# Shaping a minibinder for a Listeria IPExxxVDY family protein

A tryptophan in a loop, with a second tryptophan and a phenylalanine on nearby strands, gave this site its oily, aromatic character. The target was an IPExxxVDY family protein from Listeria, possibly a single domain of it.

Target: MKIILNKCFGGFELSHVAYLYLCEVKGIDVHSYLAESKDDTFHFKKIDKSYKKSNVFECVWYLKNELPKMELSLEENWDFLEHIDLDFDGANRADLDLIRTVEIFGEAANPIYSKLTIVEIPDGNDFIIHENDGFESVIYGLNLGKA

Starting binder, 91 residues: QEEEDRRRREQEARIREEMQNLARARALKILAQRRGRSRRSRRRRFFRSEKRDKYILRRLAAEGFIPDPETARAILQEARQIKEAFIERLQ

None of these binders was made or assayed; all structures and binding effects were predictions.

The binder's first helix lay across target F57, W61 and W78. Its second reached target I112, Y113 and several acidic residues, and its third touched target L74 and W78. Each mutant was compared with the parent, the best design up to that point. Edits always refer to the binder, and target residues are marked as such.

## 1. Q33H/Y55N

The predicted outcome of Q33H/Y55N was a loss of binding. In helix 2, Y55 had rested against target C8, F9, G10, I112 and Y113 and hydrogen-bonded to the I112 backbone. The smaller asparagine reached only target F9 and G10. In helix 1, H33 still met target H83 but lacked the glutamine's bond to the target I84 backbone. Either loss could have mattered.

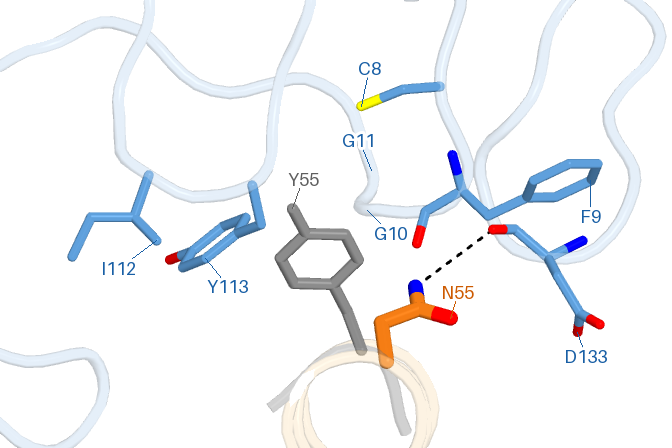
Y55N near target F9, G10, I112 and Y113, with the old side chain gray, the new one orange and the target blue. Dashes in these pictures mark polar contacts in a single prediction; the text follows the consensus of the predictions, so the two can differ.

## 2. L60N/L90Y

When L60N/L90Y was modeled, the complex was strongly destabilized. L60 in helix 2 had leaned on target F57, whereas the polar asparagine found no lasting partner. Y90 in helix 3 kept the leucine's contact with target W78. Uncovering the F57 ring was a plausible cost, although the tyrosine's bulk may have contributed.

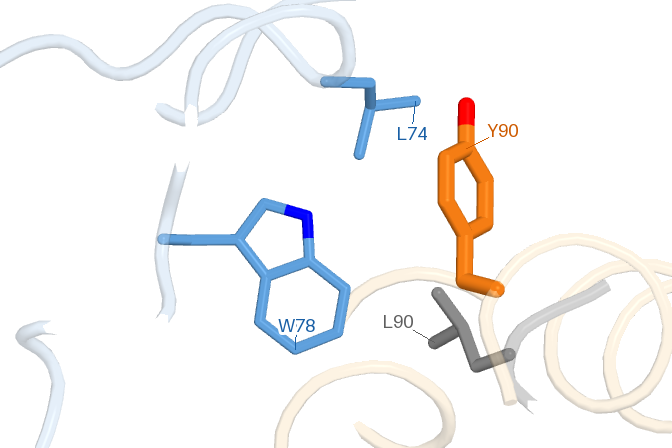
L90Y beside target L74 and W78.

## 3. L22M/K51H/R52E

The bottom line on L22M/K51H/R52E was much poorer predicted binding. The mutant could not be placed reliably, so its contacts were unknown. In the parent, L22 had touched target F57 and C59, while K51 and R52 had formed salt bridges with target D133 and E13. Removing one positive charge and reversing another probably suited this acidic surface badly.

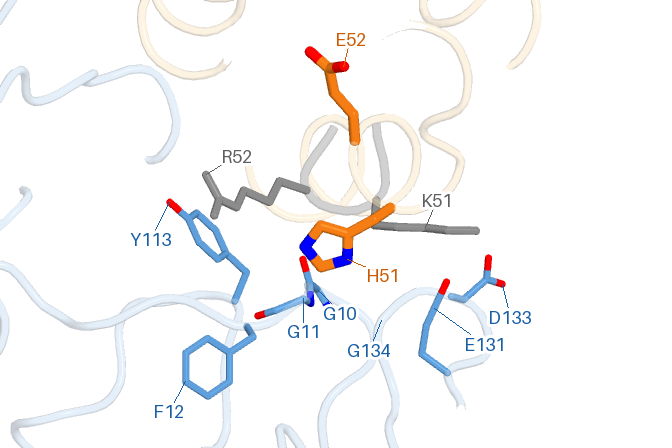
K51H/R52E laid onto the parent's pose, near target Y113, E131 and D133.

## 4. L28V/R48K/R58E

With L28V/R48K/R58E, predicted binding went down sharply. L28 in helix 1 had nestled among target F42, W61, L74, N77 and W78, and the shorter valine no longer reached L74 or N77. K48 lost the arginine's salt bridge to target D89. E58, replacing an arginine that grazed target F9, made no stable contact. Looser packing and less positive charge may both have hurt.

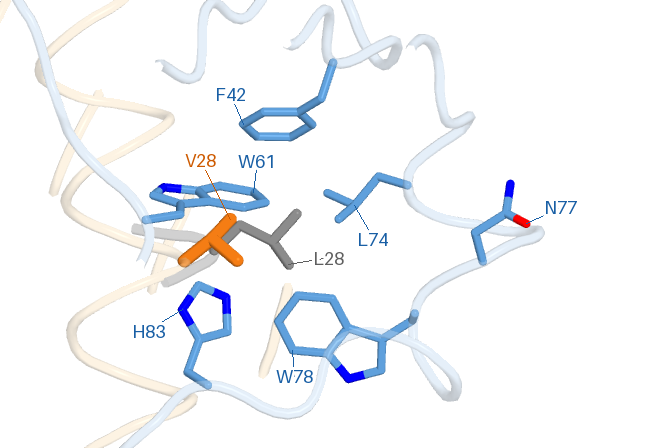
L28V among target F42, W61, L74 and W78.

## 5. K29M/Q33Y

K29M/Q33Y greatly weakened predicted binding. No trustworthy pose emerged. In the parent, K29 and Q33 had both touched target H83 and hydrogen-bonded to the target backbone, at V60 and I84 respectively. Methionine could not donate the lysine's bond and tyrosine was much bulkier than glutamine, but the cause remained uncertain.

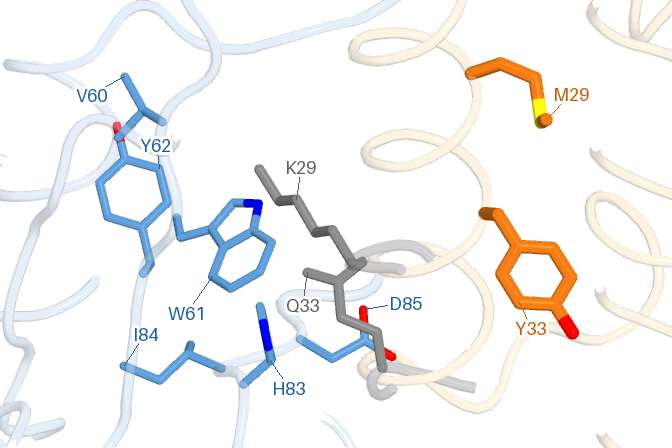
K29M/Q33Y laid onto the parent's pose, near target V60, W61, H83 and I84.

## 6. L22M/L28M/R48K

The computed outcome of L22M/L28M/R48K was a large loss of binding. The binder shifted on the target. M22 kept target F57 but lost C59, and M28 kept the target's aromatic rings but lost L74 and N77. This time K48 preserved the bridge to target D89. The flexible methionines may have seated helix 1 less firmly than the branched leucines.

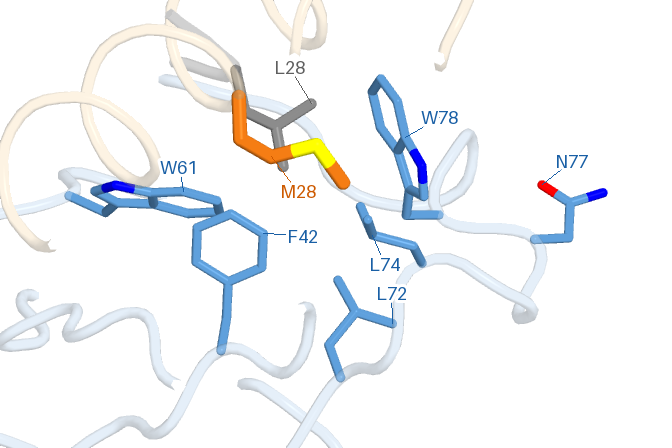
L28M among target F42, W61, L74 and W78.

## 7. M19L/L90M

Modeling M19L/L90M gave a markedly less stable complex. L19 lay against target F57, as the methionine had. M90 only brushed target L74 and W78, where the leucine had packed against W78, and binder L28 and L31 also lost contacts with that patch. These modest changes did not fully explain so large a drop.

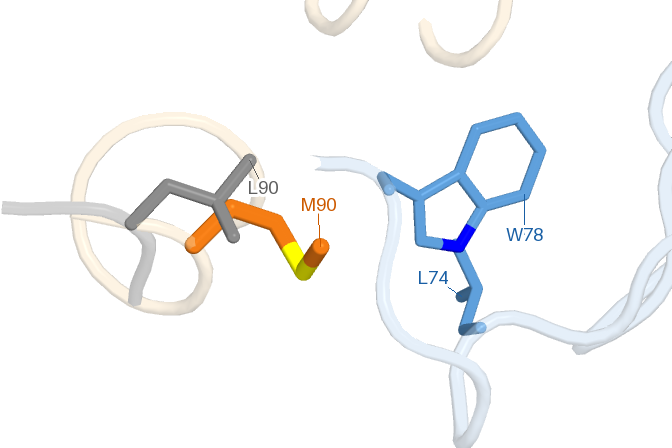
L90M beside target L74 and W78.

## 8. R44N/K51F/R52Y

For R44N/K51F/R52Y, the bottom line was far poorer predicted binding. These helix 2 edits removed the salt bridges to target D89, D133 and E13, respectively. F51 spread over target E131, D133 and G134, and Y52 stayed against target Y113, while N44 lost touch. Aromatic packing was apparently a poor substitute for charge pairing here.

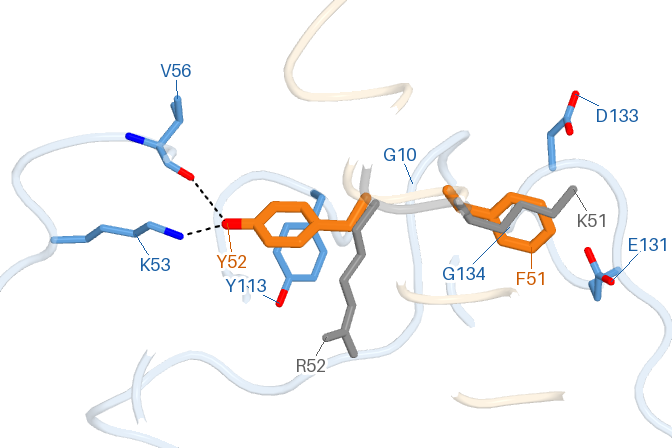
K51F/R52Y near target Y113, E131, D133 and G134.

## 9. A25V/R26Q/A32V

With A25V/R26Q/A32V, predicted binding went up. All three edits lay in helix 1. A25 had touched target C59 and made a backbone bond to W61, whereas valine fitted against target A35, E36, S37, F42, C59 and W61. V32 traded the alanine's contact with target H83 for W61, W78 and L81. Q26 had no firm partner but removed a positive charge near target K53.

Fuller packing and reduced repulsion were both plausible causes, and no edit was tested alone. This mutant became the parent.

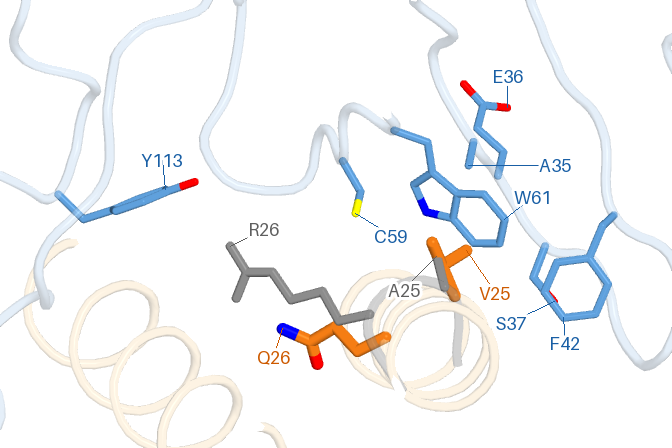
A25V/R26Q near target A35, S37, F42, C59 and W61.

## 10. R35E/I56F

R35E/I56F severely weakened binding in the model. In the loop after helix 1, E35 gained a salt bridge to target K64 where the arginine had been unpaired. F56 kept target V56 but exchanged F57 for Y113, while binder R52 lost target Y113 and binder Y55 lost its bond to the target I112 backbone. The larger ring may have crowded its neighbors.

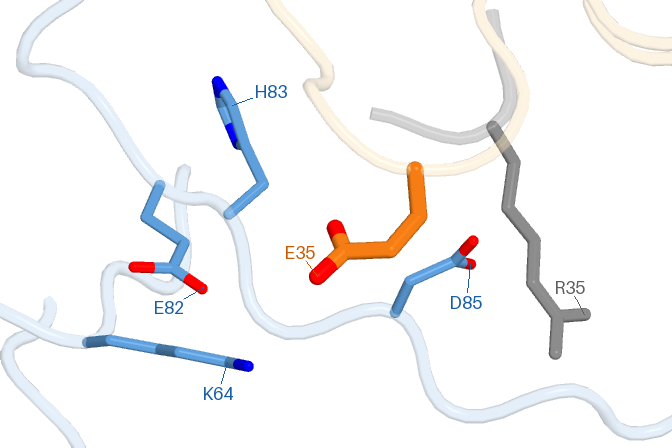
R35E near target K64, E82 and H83, with the parent laid onto the new pose.

## 11. N21T/L22W/V25W

The expected outcome of N21T/L22W/V25W was a steep loss of binding. T21 retained the contact with target S37, and W22 pressed on target F57 and C59, which the leucine had only skimmed. W25 reached target F44 but lost C59. Farther off, binder Y55 came away from target I112, suggesting that the added bulk disturbed the overall fit.

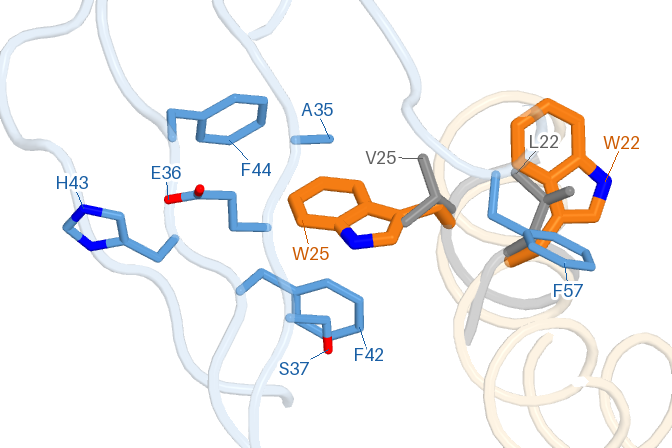
L22W/V25W near target A35, S37, F42, F44 and F57.

## 12. M19F/K29D

When M19F/K29D was modeled, the complex was essentially unaffected. F19 took over the methionine's contact with target F57. D29 lost the bond to the target V60 backbone but stayed against W61 and hydrogen-bonded to H83. Position 29 thus seemed not to require a positive charge, perhaps because one polar contact replaced another. The parent was kept.

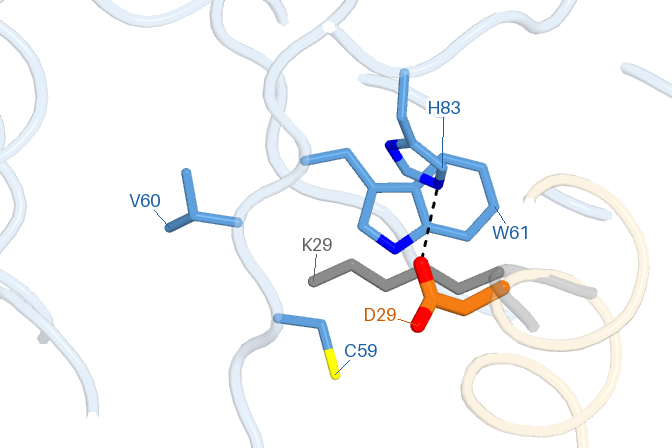
K29D near target V60, W61 and H83.

## 13. R24M/R58W

R24M/R58W came down to no real change in predicted binding. R24 had hydrogen-bonded to target S37 and the D39 backbone, and methionine settled against target F42 instead. W58 gave up the arginine's bond to the target F9 backbone and its bridge to D133. The new nonpolar contact may have compensated, but the contacts did not clearly explain the tolerance.

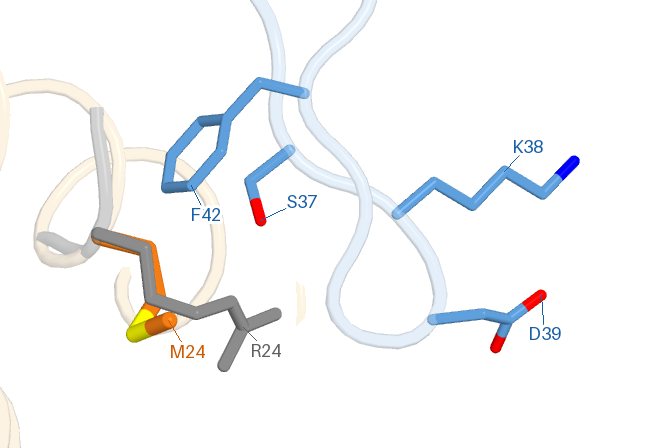
R24M near target S37, D39 and F42.

## 14. L28F/L31S/R59N

With L28F/L31S/R59N, predicted binding stayed put. F28 kept the leucine's partners and added target L72 and L81, so the pocket evidently had room for a ring. Meanwhile S31 largely let go of target W78, and N59 lost target V56. Gains and losses may have canceled.

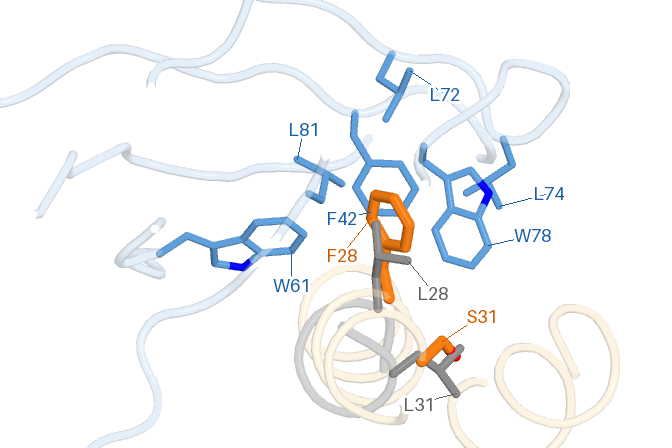
L28F/L31S among target F42, W61, L72, W78 and L81.

## 15. N21S/R37K/R59N

N21S/R37K/R59N had no appreciable effect on computed binding. S21 hydrogen-bonded to the backbone of target S37, a residue the asparagine had simply touched. In the loop, K37 paired with target D85 where the arginine had been free, and N59 again lost target V56. New polar contacts did not guarantee a gain, possibly because water competes for such groups.

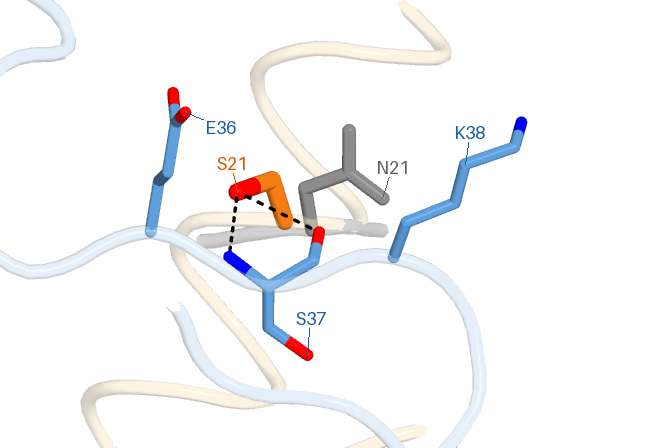
N21S near target E36, S37 and K38.

## 16. L31F/R89L

The predicted outcome of L31F/R89L was little change in binding. F31 did not keep the leucine's contact with target W78, and L89 in helix 3 gave up the salt bridge to target D40. Both interactions therefore looked dispensable in this parent.

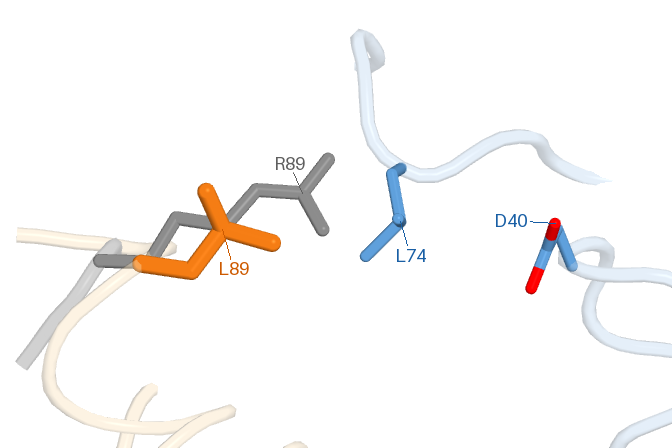
R89L near target D40 and L74.

## 17. V32A/R52K

In the model, V32A/R52K left the complex about as stable as before. Alanine only grazed the target where valine had packed against W61, W78 and L81. K52 kept target Y113 and added a salt bridge to target E13, which R52 lacked in this parent. A gain in charge pairing may have offset the lost packing.

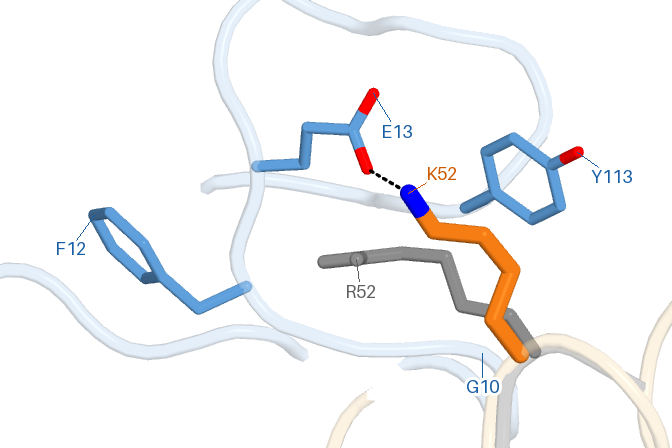
R52K near target E13 and Y113.

## 18. L28H/R35N/I56T

The bottom line on L28H/R35N/I56T was poorer predicted binding. H28 stayed among the target's aromatic rings, trading L74 for L81, while binder V32 lost both target tryptophans. T56 kept target V56 but lost F57, and position 35 remained unpaired. Putting polar side chains against two oily patches was the likeliest cost.

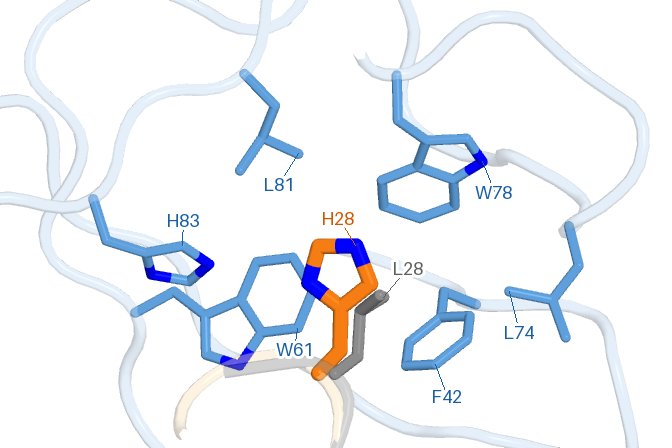
L28H among target F42, W61, W78 and L81.

## 19. R34S/R52K

With R34S/R52K, predicted binding rose. R34, at the end of helix 1, had made only glancing contact with target D85, and serine made no lasting one. K52 again bridged to target E13 while resting on Y113, this time with binder V32 in place. That supported the idea that the lysine helped, although a contribution from S34 could not be excluded. Both edits were kept.

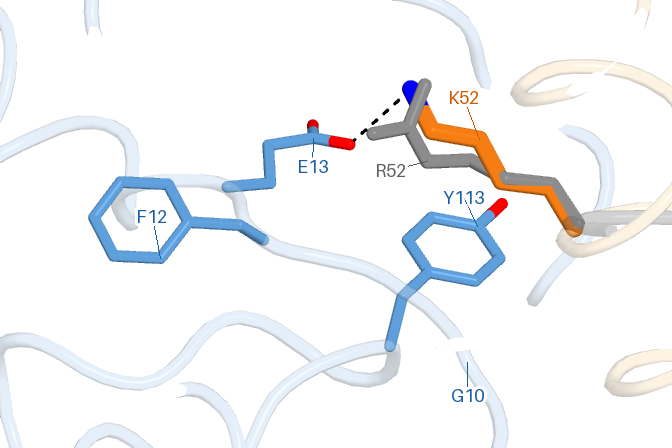
R52K beside target F12, E13 and Y113.

## What this target wants

The best design overall was mutant 19, which carried A25V/R26Q/A32V/R34S/R52K. It had a confidently modeled interface and was predicted to bind better than the starting binder.

Final binder: QEEEDRRRREQEARIREEMQNLARVQALKILVQSRGRSRRSRRRRFFRSEKKDKYILRRLAAEGFIPDPETARAILQEARQIKEAFIERLQ

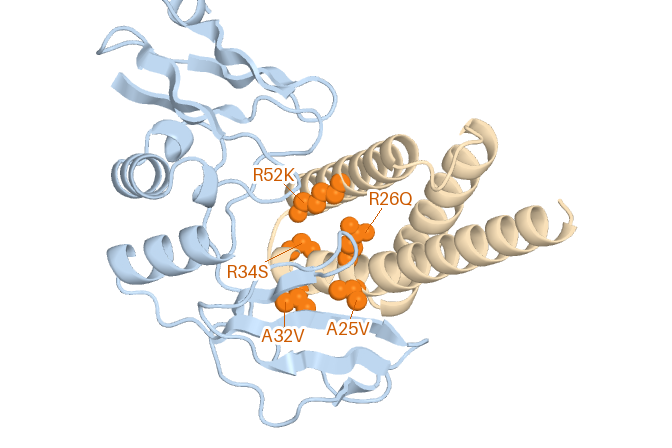
The whole final complex, with the target pale blue, the binder pale orange and the side chains that differ from the start as orange spheres.

Because edits always came in groups, preferences at single positions were inferences. On helix 1, the predictions favored closely fitting nonpolar side chains against target F42, W61 and W78: valine at binder positions 25 and 32, and leucine at 28, where phenylalanine was also tolerated. They favored keeping binder Y55 against target I112 and Y113, binder I56 and L60 against target F57, and leucine at binder position 90.

Along helix 2, the predictions favored positive side chains at 44, 48, 51 and 52, facing target D89, E131, D133 and E13, with lysine at 52. Binder positions 24, 31, 59 and 89 appeared more forgiving. The changes to avoid, as modeled, were stripping or reversing those helix 2 charges, placing polar residues against the oily patches, shrinking Y55, and forcing large rings into positions 22, 25 and 56.